# Side-chain substitutions in a minibinder against Candida bS6m

The starting design is an 86-residue helical minibinder directed at the small ribosomal subunit protein bS6m from Candida. All structures and binding effects described here are predicted by computation, and none has been measured.

Target sequence: MYYELFAIARITDPLNTAKEATKIASTVGKLILNNRGIIRDITSLGAKPLPQIISKEQERHFQGYHFIIGFDSSPNVQTQLLRTLRRDPRILRSSIMKHDLTHNLNPGTTIEQALRATK

Starting binder sequence: SEFKEELKEMKEKAKALRERAKKVKDEEAKEIVERLLTRLENQIDFFEPIAEDDDDDDEDDKDFVLKLIAQSFKNVVEVMKEYLKQ

Predicted complex (target, then binder):
């Protein structure tokens, strides 16, 4: 099954806005690969204003670091991943979308379309 | 640091691969190879900020990142070898 993780990480260091996102992506990558998954793509969308102010850990957040990870895994690994992300205090938002790619061997098609649209 | 230098080397090698990809004659194959090179460069760019962090807790993450990028690099090379044989 092909999935896309969309996540928004806290920005804890304004001079290194990707600090938490890179650590989160490493944790996600290890979980997926250790459970016989495949990482297809990891794409930064950058630090962006949030559509709504998010309160987490008794702080208000106006920005977050947006990124996407395209991966293949079993449904069980995807569920385990989402539970892990929901418990992570560094993550402001996370969602996983399943994609039917029975005819697409190129794992980044949706990610590439999103990048083209943000031009 | 060693991590920063390794990422820099991988980024330079990816640029060299992109120059070689320009020699692929099949336009559909060239598009596939260039797309894979873009994904490789995106991975390198995504993880570069770890090099700017002096947090000692990052060593396992750095090792993982280097292995992931090396695997992606190997995949691009294997695909290019198939199309450059033409």
């Amino acid at each position: 099954m092909y999935y896309e993780l969309f996540a928004i990480a806290r920005i804890t260091d304004p001079l290194n806005t990707a600090k938490e996102a890179t650590k989160i992506a490493s944790t996600v990558g290890k979980l997926i690969l250790n459970n016989r998954g495949i990482i297809r793509d990891i794409t930064s969308l950058g630090a962006k204003p949030l559509p709504q102010i998010i309160s987490k850990e008794q702080e208000r957040h106006f920005q977050g670091y947006h990124f996407i990870i395209g991966f293949d895994s079993s449904p069980n690994v995807q569920t385990q991943l989402l539970r892990t992300l929901r418990r992570d205090p560094r993550i402001l938002r996370s969602s996983i979308m399943k994609h039917d790619l029975t005819h697409n061997l190129n794992p980044g098609t949706t990610i590439e379309q999103a990048l083209r649209a943000t031009k | 640091s060693e991590f920063k230098e390794e990422l820099k080397e991988m980024k330079e090698k990816a640029k060299a691969l992109r120059e070689r990809a320009k020699k692929v004659k099949d336009e559909e194959a060239k598009e596939i190879v260039e797309r894979l090179l873009t994904r490789l460069e995106n991975q390198i760019d995504f993880f570069e900020p770890i090099a700017e962090d002096d947090d000692d807790d990052d060593e396992d993450d750095k090792d993982f990142v280097l292995k992931l990028i090396a695997q992606s690099f190997k995949n691009v090379v294997e695909v290019m070898k198939e199309y450059l044989k033409q």

The binder rests on the target through its second and third helices. From helix 2, F46, F47 and I50 gather around target T22, with both phenylalanines also reaching A25 and I42. From helix 3, F64 lies along a target helix and L68 meets the strand residue I39. Nearby, binder D53, D55 and D58 form salt bridges with target K23, and binder D61 forms one with K30.

Each variant carries one substitution and is compared with the template, the best design up to that point.

## 1. L68A

Binder L68, in helix 3, packs against target I39 and is shortened here to alanine. Predicted binding is much weaker, and the variant finds no reliable pose. A methyl group probably cannot fill the nonpolar space that leucine occupies.

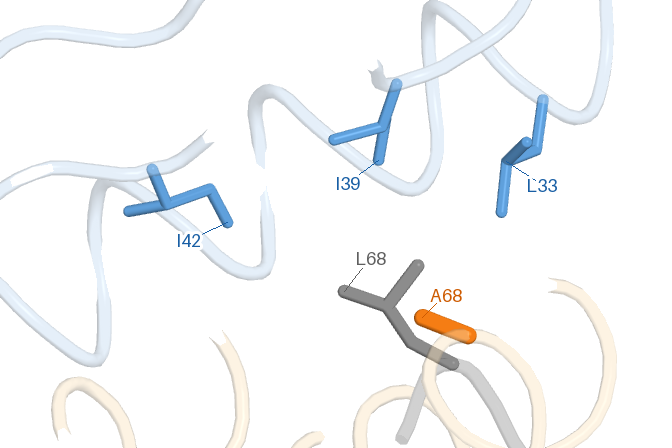
L68A beside target L33, I39 and I42, with the old side chain in gray, the new one in orange and target residues in blue. Throughout, dashed lines are the polar contacts of just the one model drawn; a bond that most other predictions lack is treated as absent in the text.

## 2. S72T

This substitution adds a methyl group to binder S72, a helix 3 residue with no consistent target contact. Predicted binding is essentially unchanged, so serine stays. Threonine also makes no lasting contact, which likely explains the indifference in this pose.

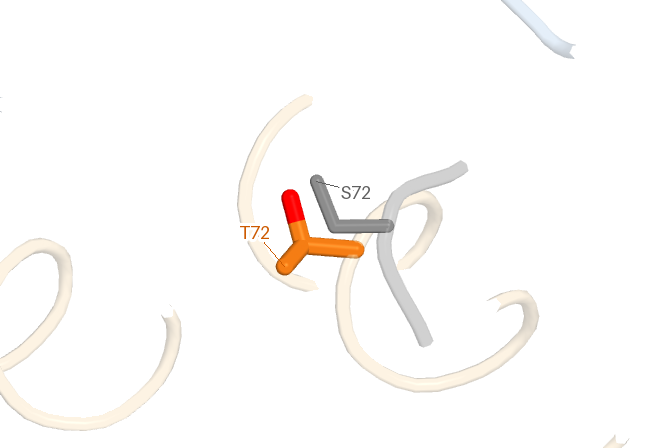
S72T, with no target residue near enough to be drawn.

## 3. F47Y

Binder F47, in helix 2, lies against target T22, A25 and I42, and tyrosine adds a hydroxyl to its ring. By the score, the variant is far inferior. Its placement becomes uncertain, perhaps because this largely nonpolar patch offers the hydroxyl neither room nor a good hydrogen-bonding partner.

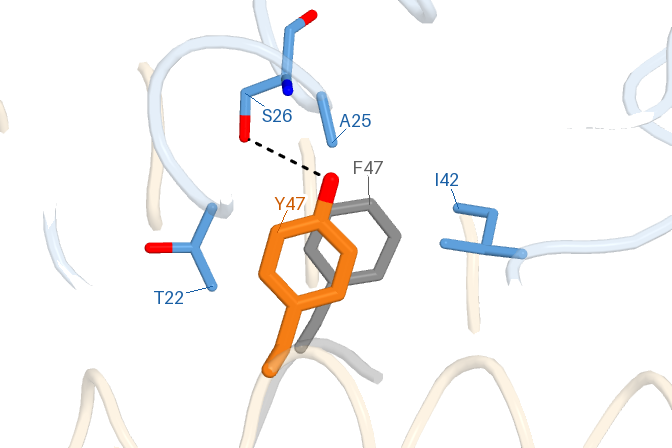
F47Y with target T22, A25, S26 and I42.

## 4. I50E

Glutamate replaces binder I50, which contacts target T22 from helix 2. The result is much weaker predicted binding, with no dependable arrangement of the two chains. Isoleucine suits threonine's methyl group, whereas a carboxylate would probably pay heavily for shedding water there.

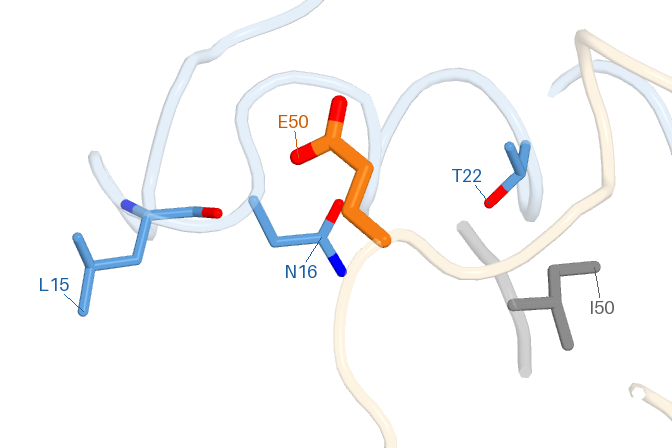
I50E laid onto the template's pose, near target L15, N16 and T22.

## 5. P49V

Binder P49, in helix 2, touches target A18 and makes a backbone hydrogen bond to N16. With valine in its place, predicted binding is stronger, and this variant becomes the template.

V49 only grazes A18, but the binder shifts on the target. Binder Q43 gains a hydrogen bond to D41 and packs against T43, while binder R39 moves its packing from D41 to T43. Binder F46 leaves A21 and T22, and S72 now engages the target strand. Proline lacks the amide hydrogen used in helical hydrogen bonding, so removing it may let helix 2 settle differently. The benefit seems to lie in this repositioning more than in valine's own contacts.

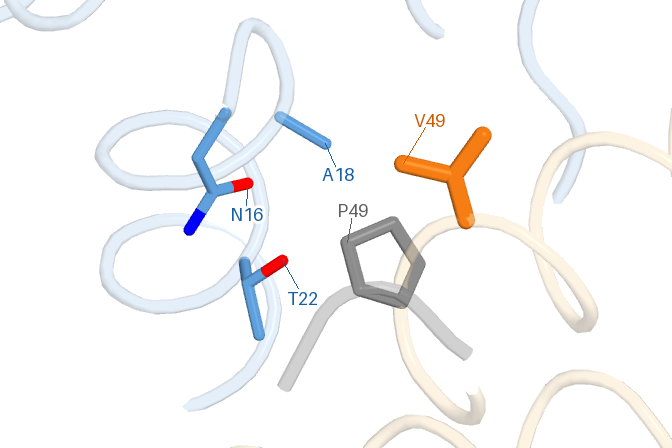
P49V with target N16, A18 and T22.

## 6. L68R

In the new template, binder L68 still rests on target I39. Substituting arginine makes predicted binding far weaker. R68 reaches I39 too, but the pose moves, probably to accommodate a long, charged side chain. Taken with L68A, this suggests that the site needs both bulk and nonpolar character.

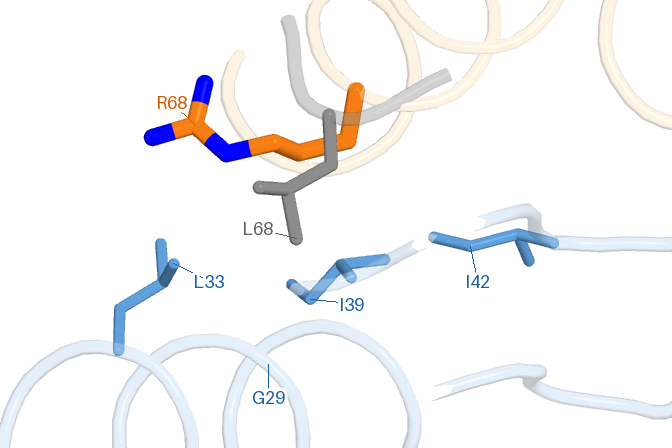
L68R with target G29, L33, I39 and I42.

## 7. S72N

Binder S72 now packs against target D41 and I42, hydrogen bonding to D41 and to the backbone of I42. The asparagine variant is markedly inferior by the score.

N72 hydrogen bonds to the backbone of I39, R40 and I42, but the bond to D41 disappears. Binder L68 also loses I39, and binder N75 loses its bond to the R40 backbone. Despite some new packing elsewhere, the larger amide appears to unsettle its neighbors, so added hydrogen bonds need not make a better interface.

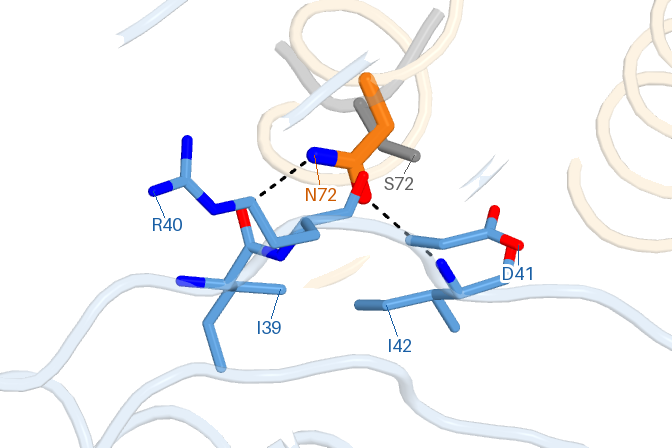
S72N with target I39, R40, D41 and I42.

## 8. Q43F

Binder Q43, in helix 2, hydrogen bonds to target D41 and leans on T43. When phenylalanine takes its place, predicted binding is much weaker and the complex has no well-defined pose. The ring cannot donate a hydrogen bond to aspartate, and its bulk may also crowd the strand.

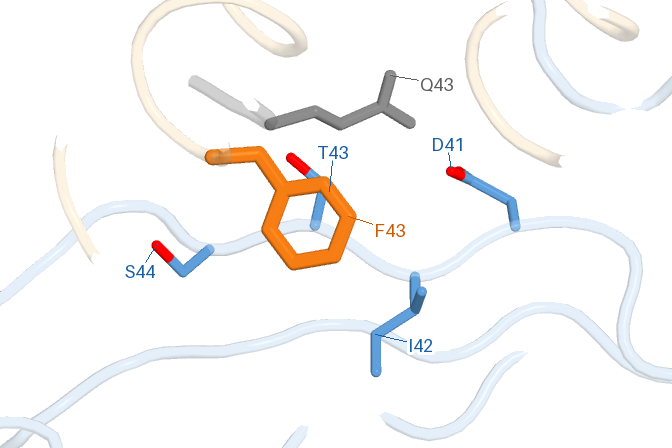
Q43F laid onto the template's pose, near target D41, I42, T43 and S44.

## 9. F64Q

Glutamine is substituted for binder F64, whose ring covers target S26, G29, K30 and L33. The score places this variant far below the template. Q64 hydrogen bonds to S26 and keeps contact with K30, but gives up G29 and L33. Glycine leaves an open patch on a helix surface, which a flat ring probably covers better than a flexible polar chain.

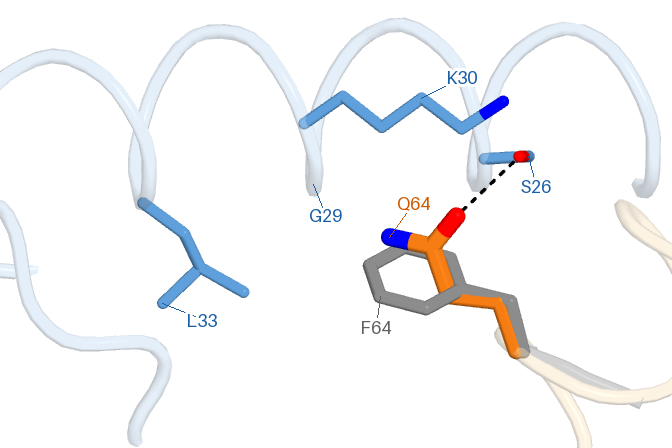
F64Q with target S26, G29, K30 and L33.

## 10. F46S

Since the shift in pose, binder F46 has packed against target I42, T43, S44 and Y65. Replacing it with serine gives far weaker predicted binding. No convincing pose emerges, presumably because so small a side chain leaves this broad surface uncovered.

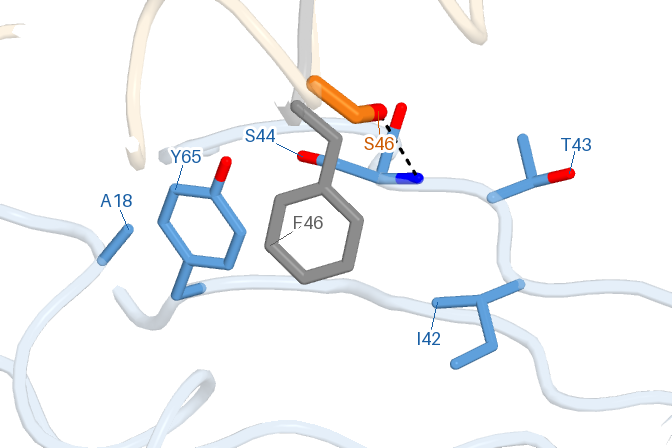
F46S with target A18, I42, T43, S44 and Y65.

## 11. F46Q

The same ring, seated against the target's I42 to S44 stretch and Y65, is now exchanged for glutamine. This variant is also far inferior by the score, and its position on the target is unresolved. Since a longer polar residue does not rescue the site, a large nonpolar face is probably what matters.

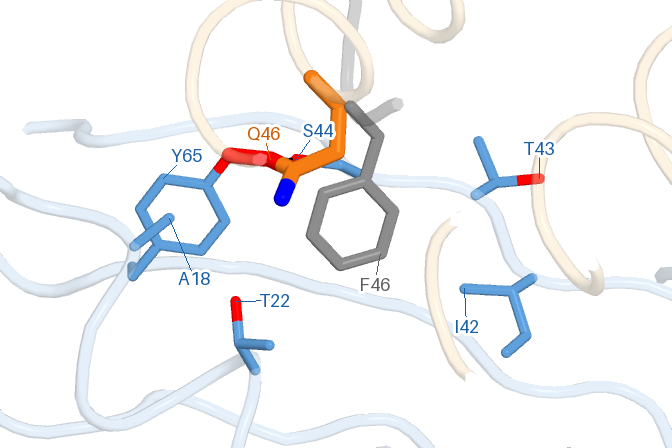
F46Q with target A18, T22, I42, T43, S44 and Y65.

## 12. R35L

Binder R35, in helix 2, lies against P107 and G108 in a target loop. Changing it to leucine yields stronger predicted binding, and the substitution joins P49V in the template.

L35 only brushes target P107, G108, Q113 and R116. The gains appear around it: binder I32 packs against P107, V76 meets L105, and R39 hydrogen bonds to the backbone of N106. Removing a long, positive side chain near target R116 may let the loop sit closer to both binder helices.

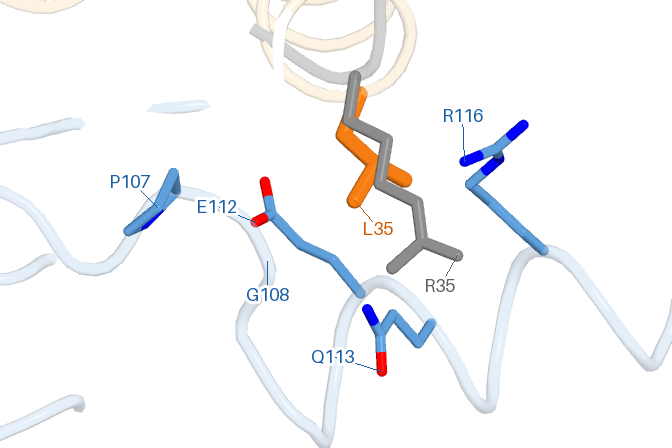
R35L with target P107, G108, E112, Q113 and R116.

## 13. N42G

Glycine removes the side chain of binder N42, a helix 2 residue in slight contact with target T43, S44 and L45. Predicted binding stays about level, and the template keeps asparagine. G42 still skims T43 and S44. Binder R39 and Q43 gain backbone hydrogen bonds to T43 and V49 packs against A18, while F46 loses T43. These changes may offset one another, and the asparagine side chain seems to contribute little.

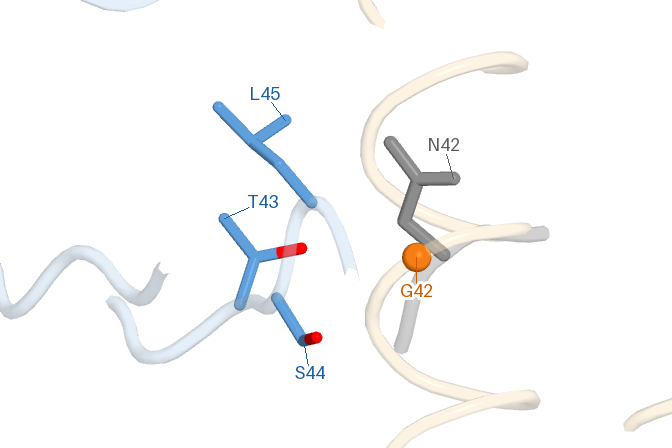
N42G with target T43, S44 and L45.

## 14. S72T

Threonine is tried again at binder position 72, where serine now hydrogen bonds to target D41 and the I42 backbone. This time predicted binding is weaker.

T72 packs against I39, R40 and D41 but makes neither hydrogen bond. Binder R39, Q43 and N75 also lose bonds to the target backbone, although N42 and V49 gain contacts. The extra methyl group, harmless while this position stood clear of the target, probably now prevents a close fit. The effect of a substitution can thus depend on the template that receives it.

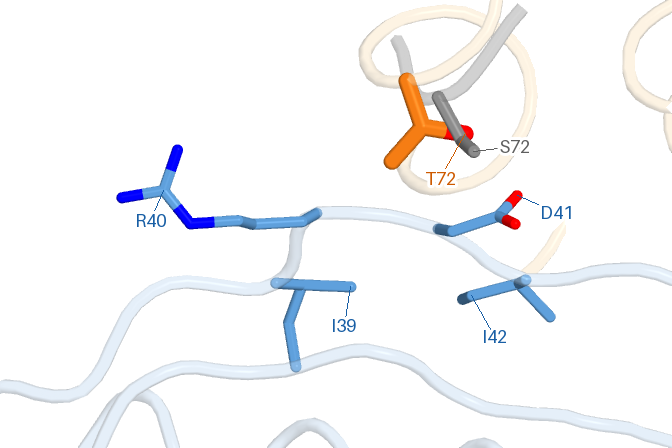
S72T with target I39, R40, D41 and I42.

## 15. Q43G

In the current template, binder Q43 hydrogen bonds to both target D41 and the I42 backbone, and packs against T43. The glycine variant proves far inferior by the score. Only a faint contact with T43 remains, and binder R39 loses its bond to the P107 backbone. The missing amide is a likely cause, though glycine may also loosen the helix.

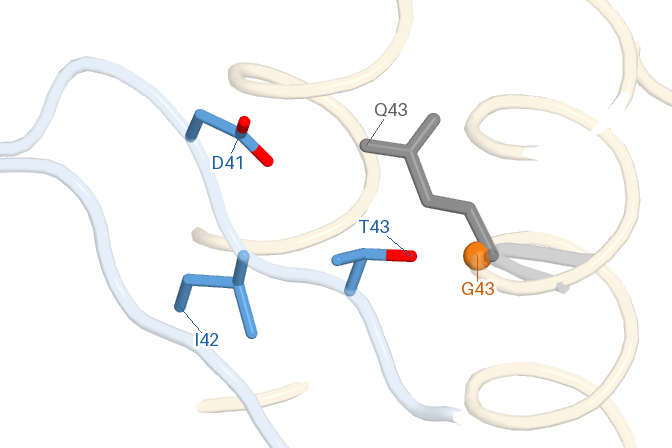
Q43G with target D41, I42 and T43.

## 16. E31R

This substitution reverses the charge of binder E31, a helix 2 residue that makes no regular contact with the target. Predicted binding hardly changes, and glutamate is retained. Arginine likewise stays clear of the target, so charge here seems to matter little.

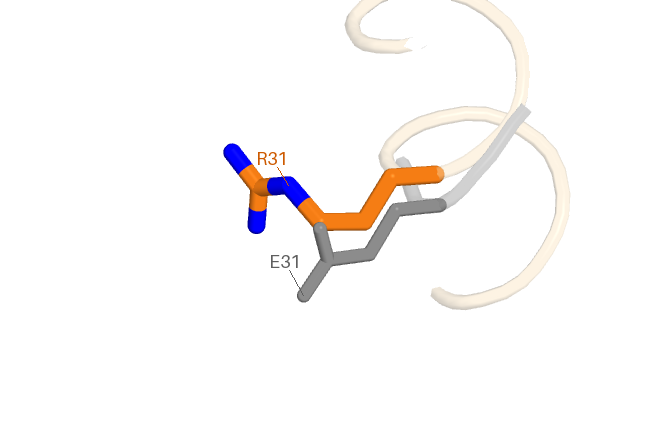
E31R, with no target residue close enough to be drawn.

## 17. Q43A

Alanine replaces binder Q43, the partner of target D41, I42 and T43. Predicted binding is much weaker. A43 makes only marginal contact with I42 and T43, and binder I32 loses P107. Because alanine favors helices, flexibility alone is unlikely to explain the glycine result. Phenylalanine, glycine and alanine all lack glutamine's hydrogen-bonding amide, which points to that group as the requirement.

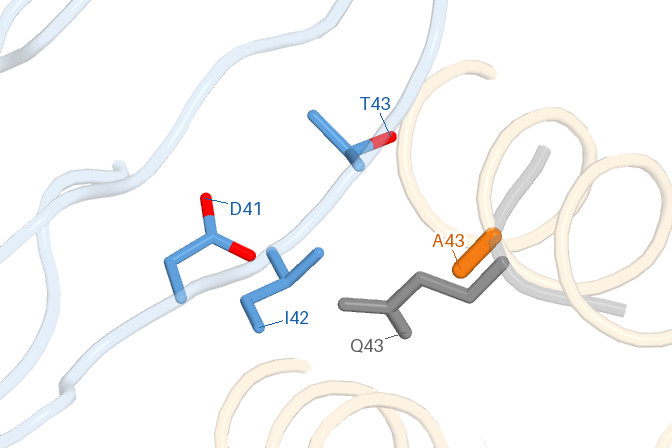
Q43A with target D41, I42 and T43.

## The final design and what the target favors

The best design carries P49V and R35L. It is far superior to the starting design by the score, and its interface is predicted with confidence.

Final binder sequence: SEFKEELKEMKEKAKALRERAKKVKDEEAKEIVELLLTRLENQIDFFEVIAEDDDDDDEDDKDFVLKLIAQSFKNVVEVMKEYLKQ

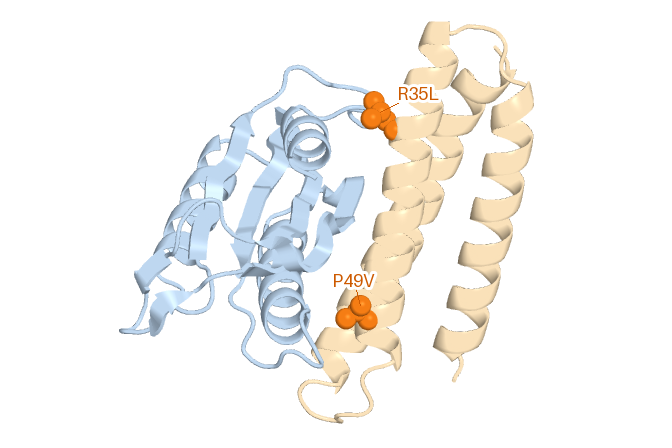
The final complex, with the target in pale blue, the binder in pale orange and the side chains that differ from the start as orange spheres.

The predictions favor nonpolar side chains across the target's helix and neighboring strand: binder F46 against I42 and Y65, I50 against T22, F64 over G29 and L33, and L68 against I39 and I42. Every smaller or more polar replacement tried at these positions is strongly disfavored. Phenylalanine is also preferred to tyrosine at binder position 47, though this is tested only in the starting pose.

Around target D41, the predictions favor precisely sized hydrogen-bonding groups, with glutamine at binder position 43 and serine at 72. Removing the amide of the former or enlarging the latter is best avoided. Binder R39 forms salt bridges with target D41 and E112, and binder D58 and D61 pair with K23 and K30, although no variant tests these charges.

At the margins, the predictions favor valine over proline at binder position 49 and leucine over arginine at 35. Both touch the target only lightly and seem to help by letting other residues fit, including binder I32 and V76 against the target loop at P107 and L105. Binder positions 31 and 42 tolerate the substitutions tried.